Student: The target is a bacterial ABC transporter domain-containing protein: MINIKDLCFSYSNKPPYLLKDINLNIPEGIYLSIVGENGSCKTTLIKLILGLLKPTSGSIEVQSNSIGYVPQRLDSFNSQFPITVKEVLSCHKKSLKNININISSILETVNMKDYETRLLGMLSGGQQQRVLIARALMGNPDIIILDEPSTGVDEANQIEIYSILKKLNQVDKKTIISIEHNIDIALNNSTHILKVDNGNITLFTVDEYKNFRNNNFKLNDAI

The starting design is an 82-residue minibinder: NLEKLREEFKEVFDEKFDQLDEEIEELEKEFEKKKEKSGDPGKVNRKLSVLINLKEDEFLLLLDKEFEKMLEKFKEEEEEEQ

Here is the predicted structure of the unmutated complex.
């Protein structure tokens, strides 16, 4: 699905590189969580995959016609902001050029059926997030990329969001790539973990990462 | 009275939406030219899709800011009338 070969990147196009000698193959149909400390270049990597940044050297090949992108949620909507869920989705539907998209059906996919006329500002953070996921689904993308989808969302709504993403991956066979801060959420919902540490990138299956984490935890406790 | 404010805001929404639509059409024209010259039109299309999403997010932020300004002005006028 995504093949990265000998990738180097810096904003100056010169050394020192933020990402150096990166080689990575992201298979089709996985649920990948990208984890690592703040400032560990997670967003830079996503921008390179999205094509918003160009590699300084090396290559990125993406075998997909369509990517749905879900940015970090907008936290500042006034509760009286008078834009409905339908209006948000209708703007995007128009941009997709007359695809016969049924907004009610898209909202049903994210368990927001009958919310078309509800004001966006009156929704919970989790409900707002599900509307944004619905928007990203309207183009029927093969890859969905999400930036911290549970930020500002209570636990019950987080469970619902990740249930939706798991179903998209498991039933609809979509590739999910999610930036996550909470490793327990990543381990419970993902098939793979991409650990980003100081420009180093390591791909694990979830089972491999659990074994890696357990071994390191036991060593740290003994010391 | 908040209903009147919301009706006025719908005019702002329509104006900003027309501006968004024009910006997206211009972006699509630009990227169609890039696609004709590209060895990888799939990459051009993916970049276009992402940029449209970003413009739609900017549109929502702009509307929220405009509504906040209108709401503040409305509250000030109510206080002066009392």
């Amino acid at each position: 699905m995504i093949n990265i070969k000998d990738l180097c990147f810096s904003y100056s196009n010169k050394p020192p590189y933020l990402l150096k000698d990166i080689n990575l193959n992201i298979p089709e149909g996985i649920y990948l969580s990208i984890v690592g400390e703040n400032g560990s270049c997670k967003t830079t990597l996503i921008k390179l995959i999205l094509g918003l940044l160009k590699p300084t050297s090396g290559s990125i090949e993406v075998q997909s016609n369509s990517i749905g992108y879900v940015p970090q949620r907008l936290d500042s909507f006034n509760s009286q902001f008078p834009i409905t869920v339908k209006e948000v989705l209708s703007c995007h539907k128009k941009s997709l050029k007359n695809i016969n998209i049924n907004i009610s059906s898209i909202l049903e996919t994210v368990n927001m059926k009958d919310y078309e006329t509800r004001l966006l500002g009156m929704l919970s953070g989790g409900q707002q997030q599900r509307v944004l996921i619905a928007r990203a689904l309207m183009g029927n993308p093969d890859i969905i990329i999400l930036d911290e989808p549970s930020t500002g969302v209570d636990e019950a709504n987080q469970i619902e969001i990740y249930s939706i993403l798991k179903k998209l991956n498991q039933v609809d066979k979509k590739t999910i790539i999610s930036i996550e801060h909470n490793i327990d959420i990543a381990l419970n919902n993902s098939t793979h973990i991409l650990k980003v540490d100081n420009g180093n990138i390591t791909l694990f299956t979830v089972d491999e990462y659990k074994n890696f984490r357990n071994n390191n935890f036991k060593l740290n406790d003994a010391i | 009275n908040l209903e009147k404010l919301r009706e006025e805001f719908k005019e702002v929404f329509d104006e900003k939406f027309d501006q968004l639509d024009e910006e997206i059409e211009e972006l699509e024209k630009e990227f169609e030219k890039k696609k004709e010259k590209s060895g990888d039109p799939g990459k051009v299309n993916r970049k276009l899709s992402v940029l449209i999403n970003l413009k739609e997010d900017e549109f929502l932020l702009l509307l929220d800011k405009e509504f906040e300004k209108m709401l503040e002005k409305f509250k000030e006028e109510e206080e002066e009338e009392q």

How does it sit?

Tutor: Every structure and binding effect here is computed, not measured. The binder lays two helices on the target. In helix 1, F9 and F13 meet target I83, while D21 and E28 form salt bridges with target K94 and K97. Helix 2 runs from R46, beside target V62, past D57, paired with target R135, to F67, against target F81 and P82.

Student: What does the first step, G42R, do?

Tutor: Predicted affinity is essentially unchanged. The glycine has no stable contact, and the arginine only grazes the target's Q63, S64 and N65 loop. The starting design remains the current lead.

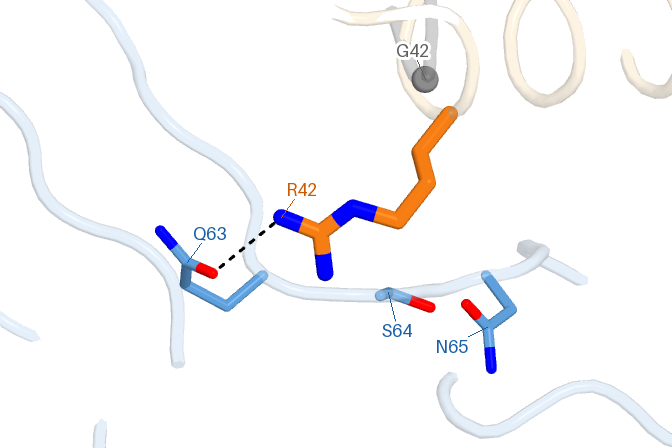
G42R near target Q63, S64 and N65, with the old side chain gray, the new one orange and target residues blue. Throughout, dashed lines are the polar contacts of just the one model drawn; the text counts only contacts that most of the models share.

Student: And R46K/L60I?

Tutor: The pair is expected to hurt, so it is dropped. R46 hydrogen-bonds to the backbone of target V62 and S64, whereas lysine keeps only the V62 bond and packs less widely. Isoleucine at 60 retains target F77 but loses V88. Either loss could be responsible.

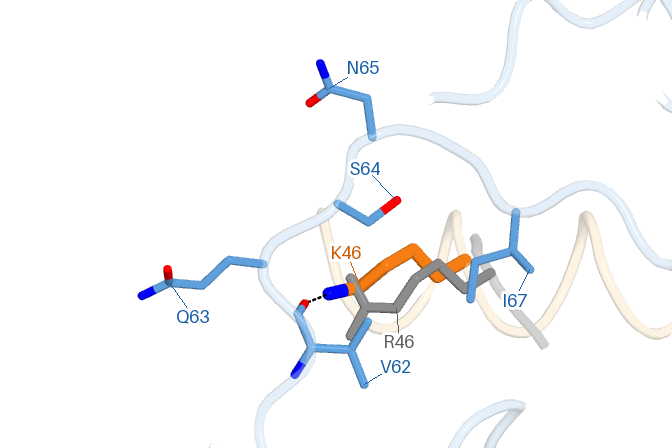
R46K beside target V62, S64, N65 and I67.

Student: What about E28D?

Tutor: It is level by the score and is not kept. The shorter acid still forms the salt bridge to target K97.

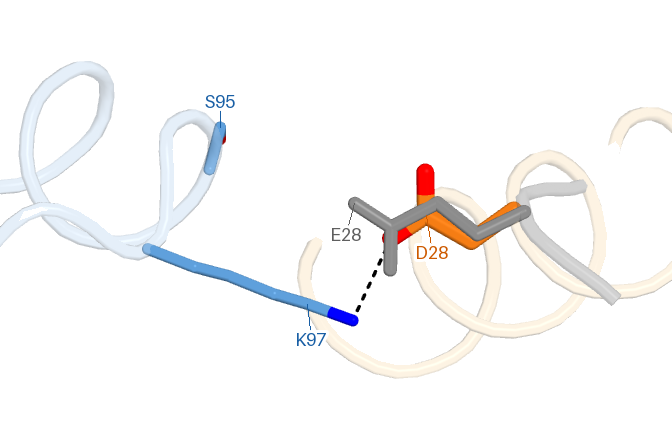
E28D with target S95 and K97.

Student: How does R46I/V50A fare?

Tutor: It is superior by the score and becomes the current lead. Isoleucine gives up arginine's backbone bonds and packs against target L50, V62 and I67, a hydrophobic patch that plausibly suits it. Alanine keeps valine's contacts with target L50 and L52, and binder K43 gains a bond to the backbone of target I60. Neither swap can be credited alone.

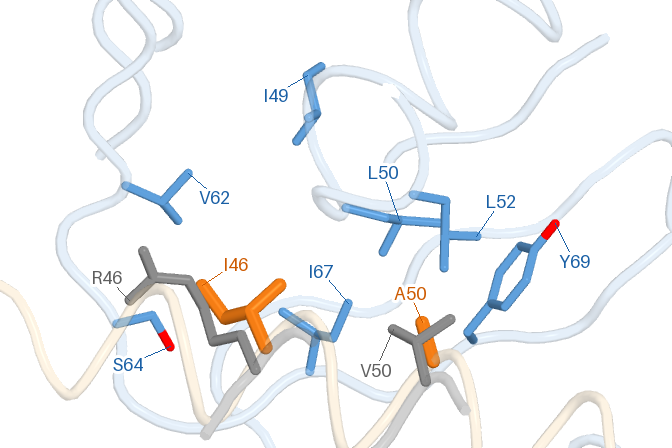
R46I/V50A among target L50, L52, V62 and I67.

Student: Then K43P?

Tutor: It is expected to make little difference, and K43 stays. Proline loses that bond to target I60, which suggests the bond contributes little.

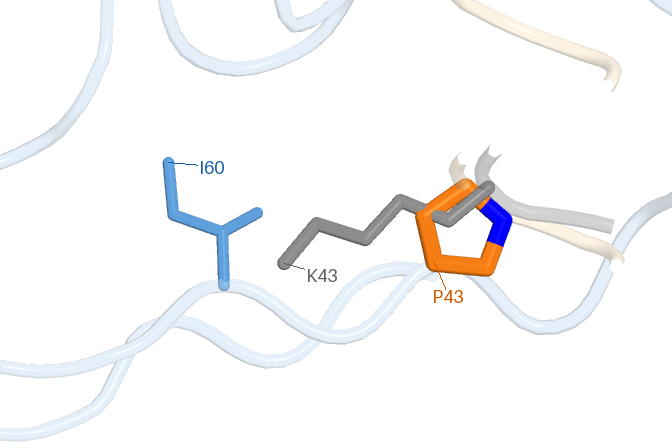
K43P near target I60.

Student: What happens with D64N?

Tutor: Predicted affinity is higher, and the swap joins the current lead. Both residues pack against target F77 and F81 and bond to the backbone of N78, so the contacts don't explain it. Perhaps a neutral amide is easier than a charge to bury beside aromatic rings.

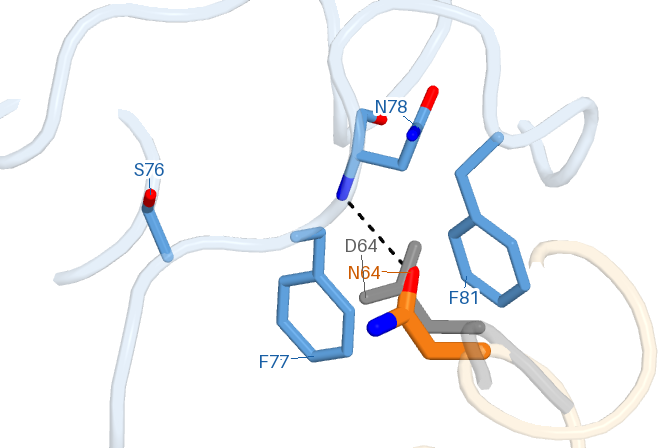
D64N beside target F77, N78 and F81.

Student: Next is F9I/G42R/N53Q/D57N.

Tutor: Together they are expected to help, and all four carry forward. I9 largely withdraws from target F81, P82 and I83, while binder F13 picks up F81 and P82. R42 skims the loop around target S64. Position 53, in helix 2, shifts from target Y69 to H92. N57 replaces the salt bridge to target R135 with a hydrogen bond and packs on L74 instead of P71. Which swap matters is unresolved.

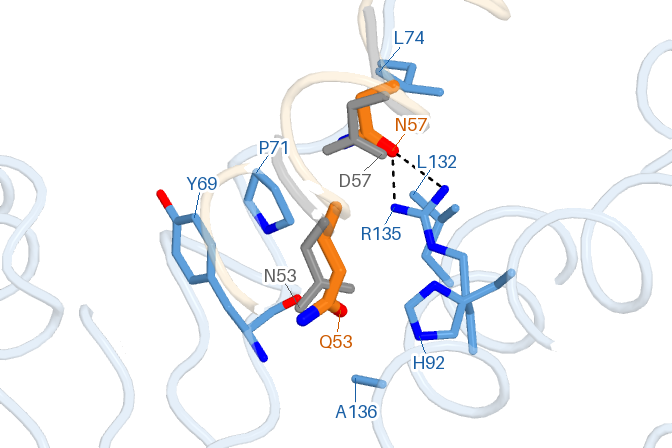
N53Q/D57N with target Y69, P71, L74, H92 and R135.

Student: And A50E/F67H?

Tutor: That is far inferior by the score and is discarded. No reliable binding pose emerges, so the new contacts are unknown. A50 faces target L50 and L52, probably a poor place for a charge, and histidine is more polar than the phenylalanine covering target F81 and P82. Either or both may be at fault.

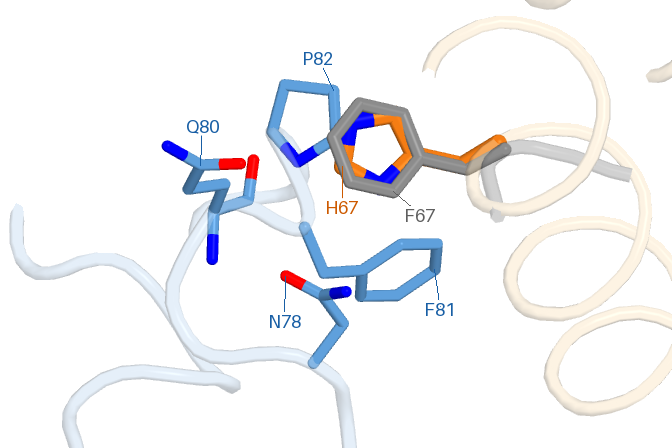
F67H with target N78, Q80, F81 and P82.

Student: How about E25D/E56H?

Tutor: Predicted affinity hardly moves, leaving the current lead in place. D25 turns a faint touch on target K97 into a salt bridge. H56 loses glutamate's salt bridge to target R135, but keeps H92 and adds C91 and S95. The gains and losses may cancel.

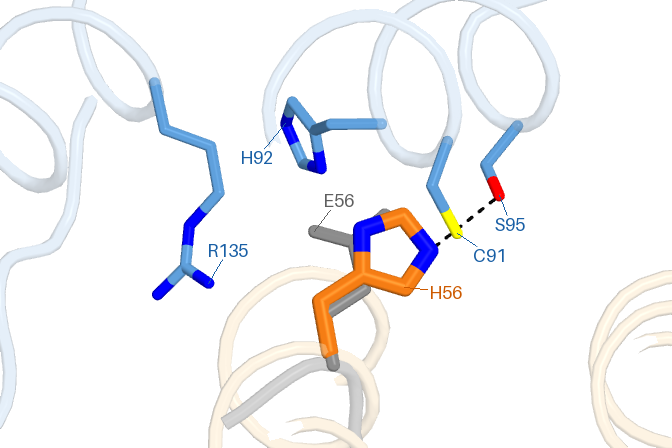
E56H with target C91, H92, S95 and R135.

Student: What does F67I do?

Tutor: This swap is expected to hurt, so F67 stays. Isoleucine holds target F81 and P82 but no longer reaches N78 or Q80. A broad ring probably covers this loop better than a short, branched side chain.

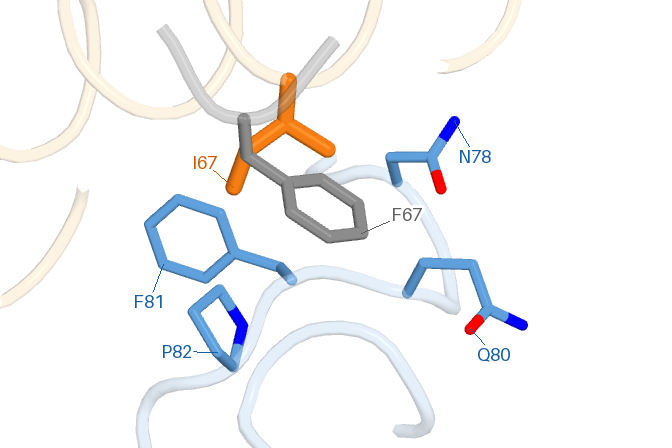
F67I against target N78, Q80, F81 and P82.

Student: And F17N/I52M?

Tutor: Predicted affinity is lower, and neither is kept. In helix 1, N17 retains target C91 but loses I83. In helix 2, M52 only brushes target S95, which isoleucine packs against. Reduced hydrophobic packing is a plausible cause, though the swaps aren't separated.

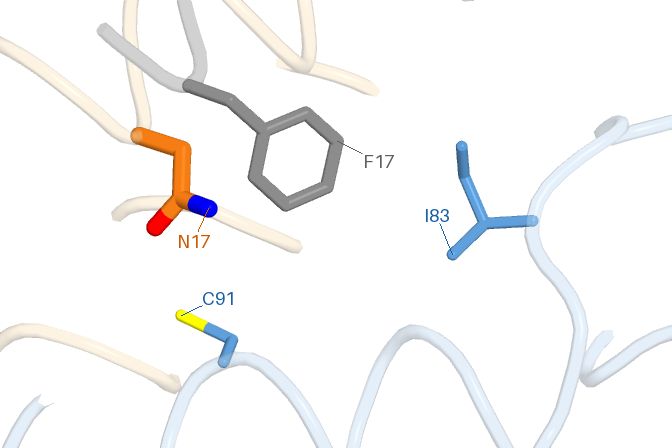
F17N near target I83 and C91.

Student: What comes of Q53F/E56L?

Tutor: By the score it is superior, making it the current lead. Q53 packs only on target H92, while phenylalanine also reaches I67, G68, Y69 and A136. L56 trades glutamate's polar bonds for packing on target C91, H92 and R135. This region seems to reward burying nonpolar surface.

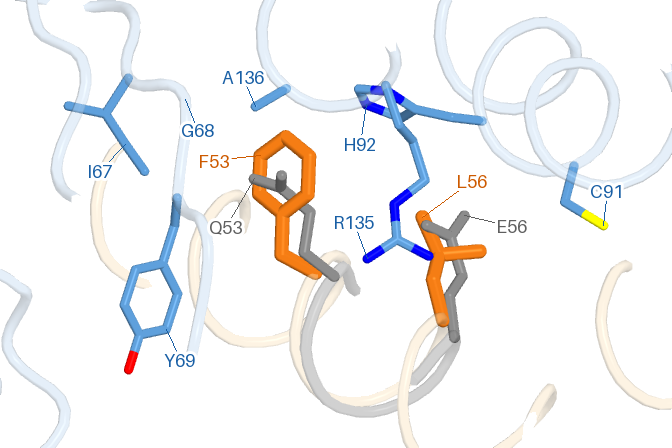
Q53F/E56L among target I67, Y69, C91, H92, R135 and A136.

Student: Then K10R/F67W?

Tutor: The result is a near tie by the score, so the pair is set aside. Where K10 has no lasting contact, arginine bonds to the backbone of target P82 and pairs with E87. Tryptophan keeps target Q80, F81 and P82 but loses N78, as do binder N64 and E68.

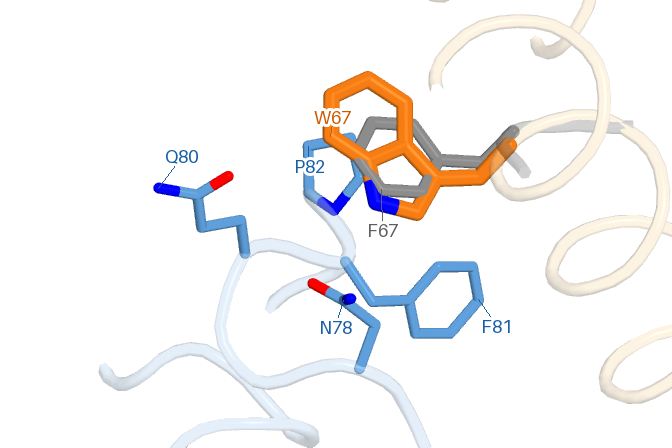
F67W with target N78, Q80, F81 and P82.

Student: And F53Q/F67W?

Tutor: That combination is inferior by the score and is not adopted. Glutamine touches target Y69 and bonds to H92 but gives up I67, G68 and A136. W67 again loses target N78. Since tryptophan appears tolerated in the previous step, removing F53 is the likelier cause.

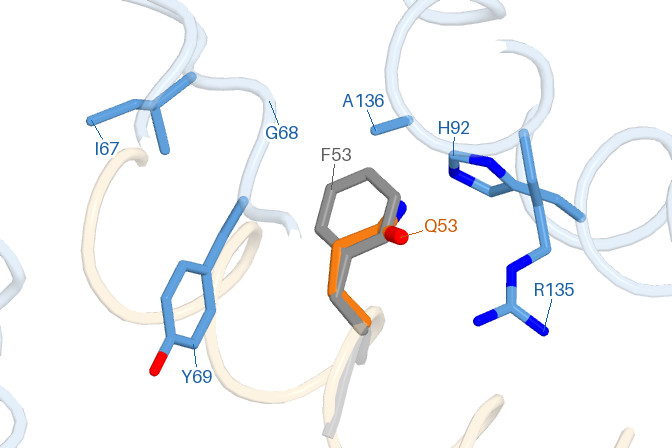
F53Q with target I67, G68, Y69, H92 and A136.

Student: What about K10R alone?

Tutor: It is expected neither to help nor to hurt, and K10 stays. Arginine again reaches target P82 and E87, perhaps too exposed to water for those bonds to count. This also suggests it isn't masking a cost of F67W, which strengthens the case for F53.

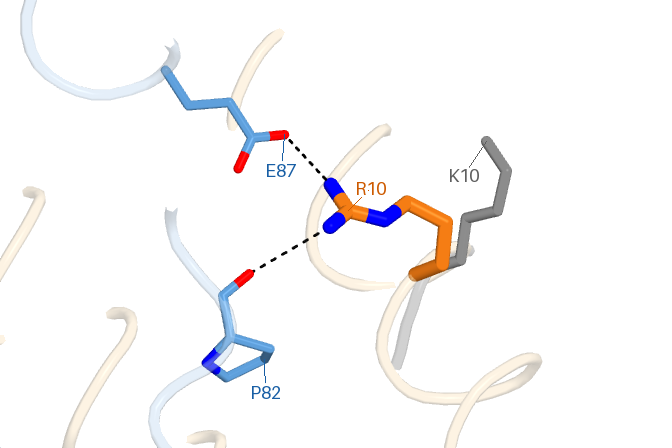
K10R near target P82 and E87.

Student: How does F13Y/I46R/A50V/N64E turn out?

Tutor: Predicted affinity is much lower, so the current lead stands. Y13 loses target I83. R46 regains its backbone bonds but leaves target L50 and I67, and V50 moves from target L50 and L52 to I67. E64 loses the bond to target N78 and returns a charge beside F77 and F81. The blame can't be divided among them.

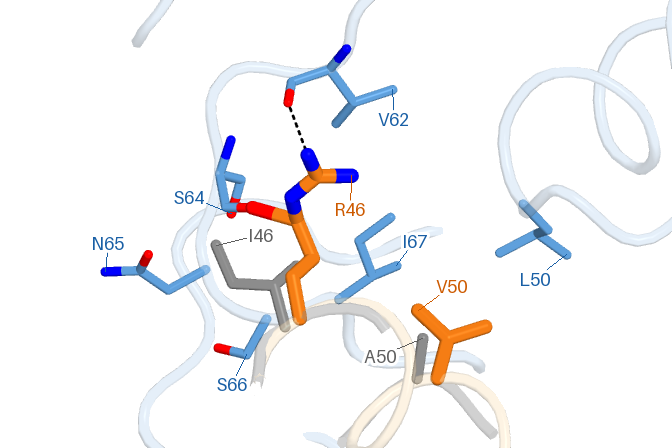
I46R/A50V near target L50, V62, S64 and I67, with the old binder laid onto the new pose.

Student: Which design is best overall?

Tutor: The one combining R46I/V50A, D64N, F9I/G42R/N53Q/D57N and Q53F/E56L. It is far superior to the start by the score, with a confidently predicted interface: NLEKLREEIKEVFDEKFDQLDEEIEELEKEFEKKKEKSGDPRKVNIKLSALIFLKLNEFLLLLNKEFEKMLEKFKEEEEEEQ

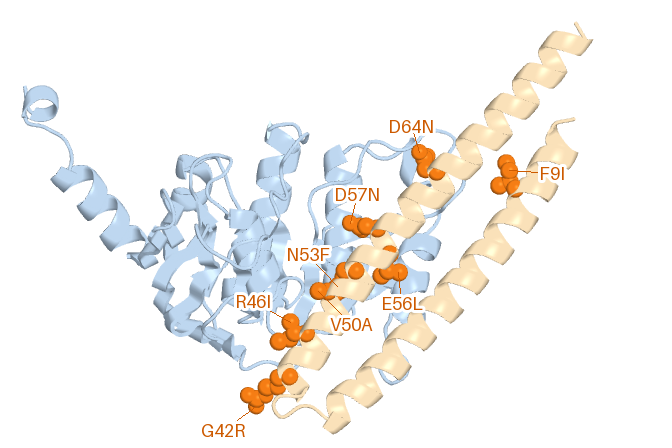
The final complex, with the target pale blue, the binder pale orange and side chains that differ from the start as orange spheres.

Student: So what does this target want from a binder?

Tutor: The predictions favor a largely hydrophobic face on helix 2. Binder I46 and a small A50 cover target L50, L52 and V62, and an aromatic at 53 spans target I67, Y69 and H92. Binder L56 and L60 meet target C91 and V88, respectively, while a large ring at 67 covers target F81 and P82. From helix 1, F13 and F17 pack on target I83.

They also favor neutral amides, at 64 beside target F77 and N78 and, less certainly, at 57 beside target R135. Avoid an acid at 64, isoleucine at 67 and glutamine in place of F53, and be wary of charge at 50 or polarity at 17, though those appear only in combinations. Extra salt bridges to target E87 or K97 bring no clear predicted gain.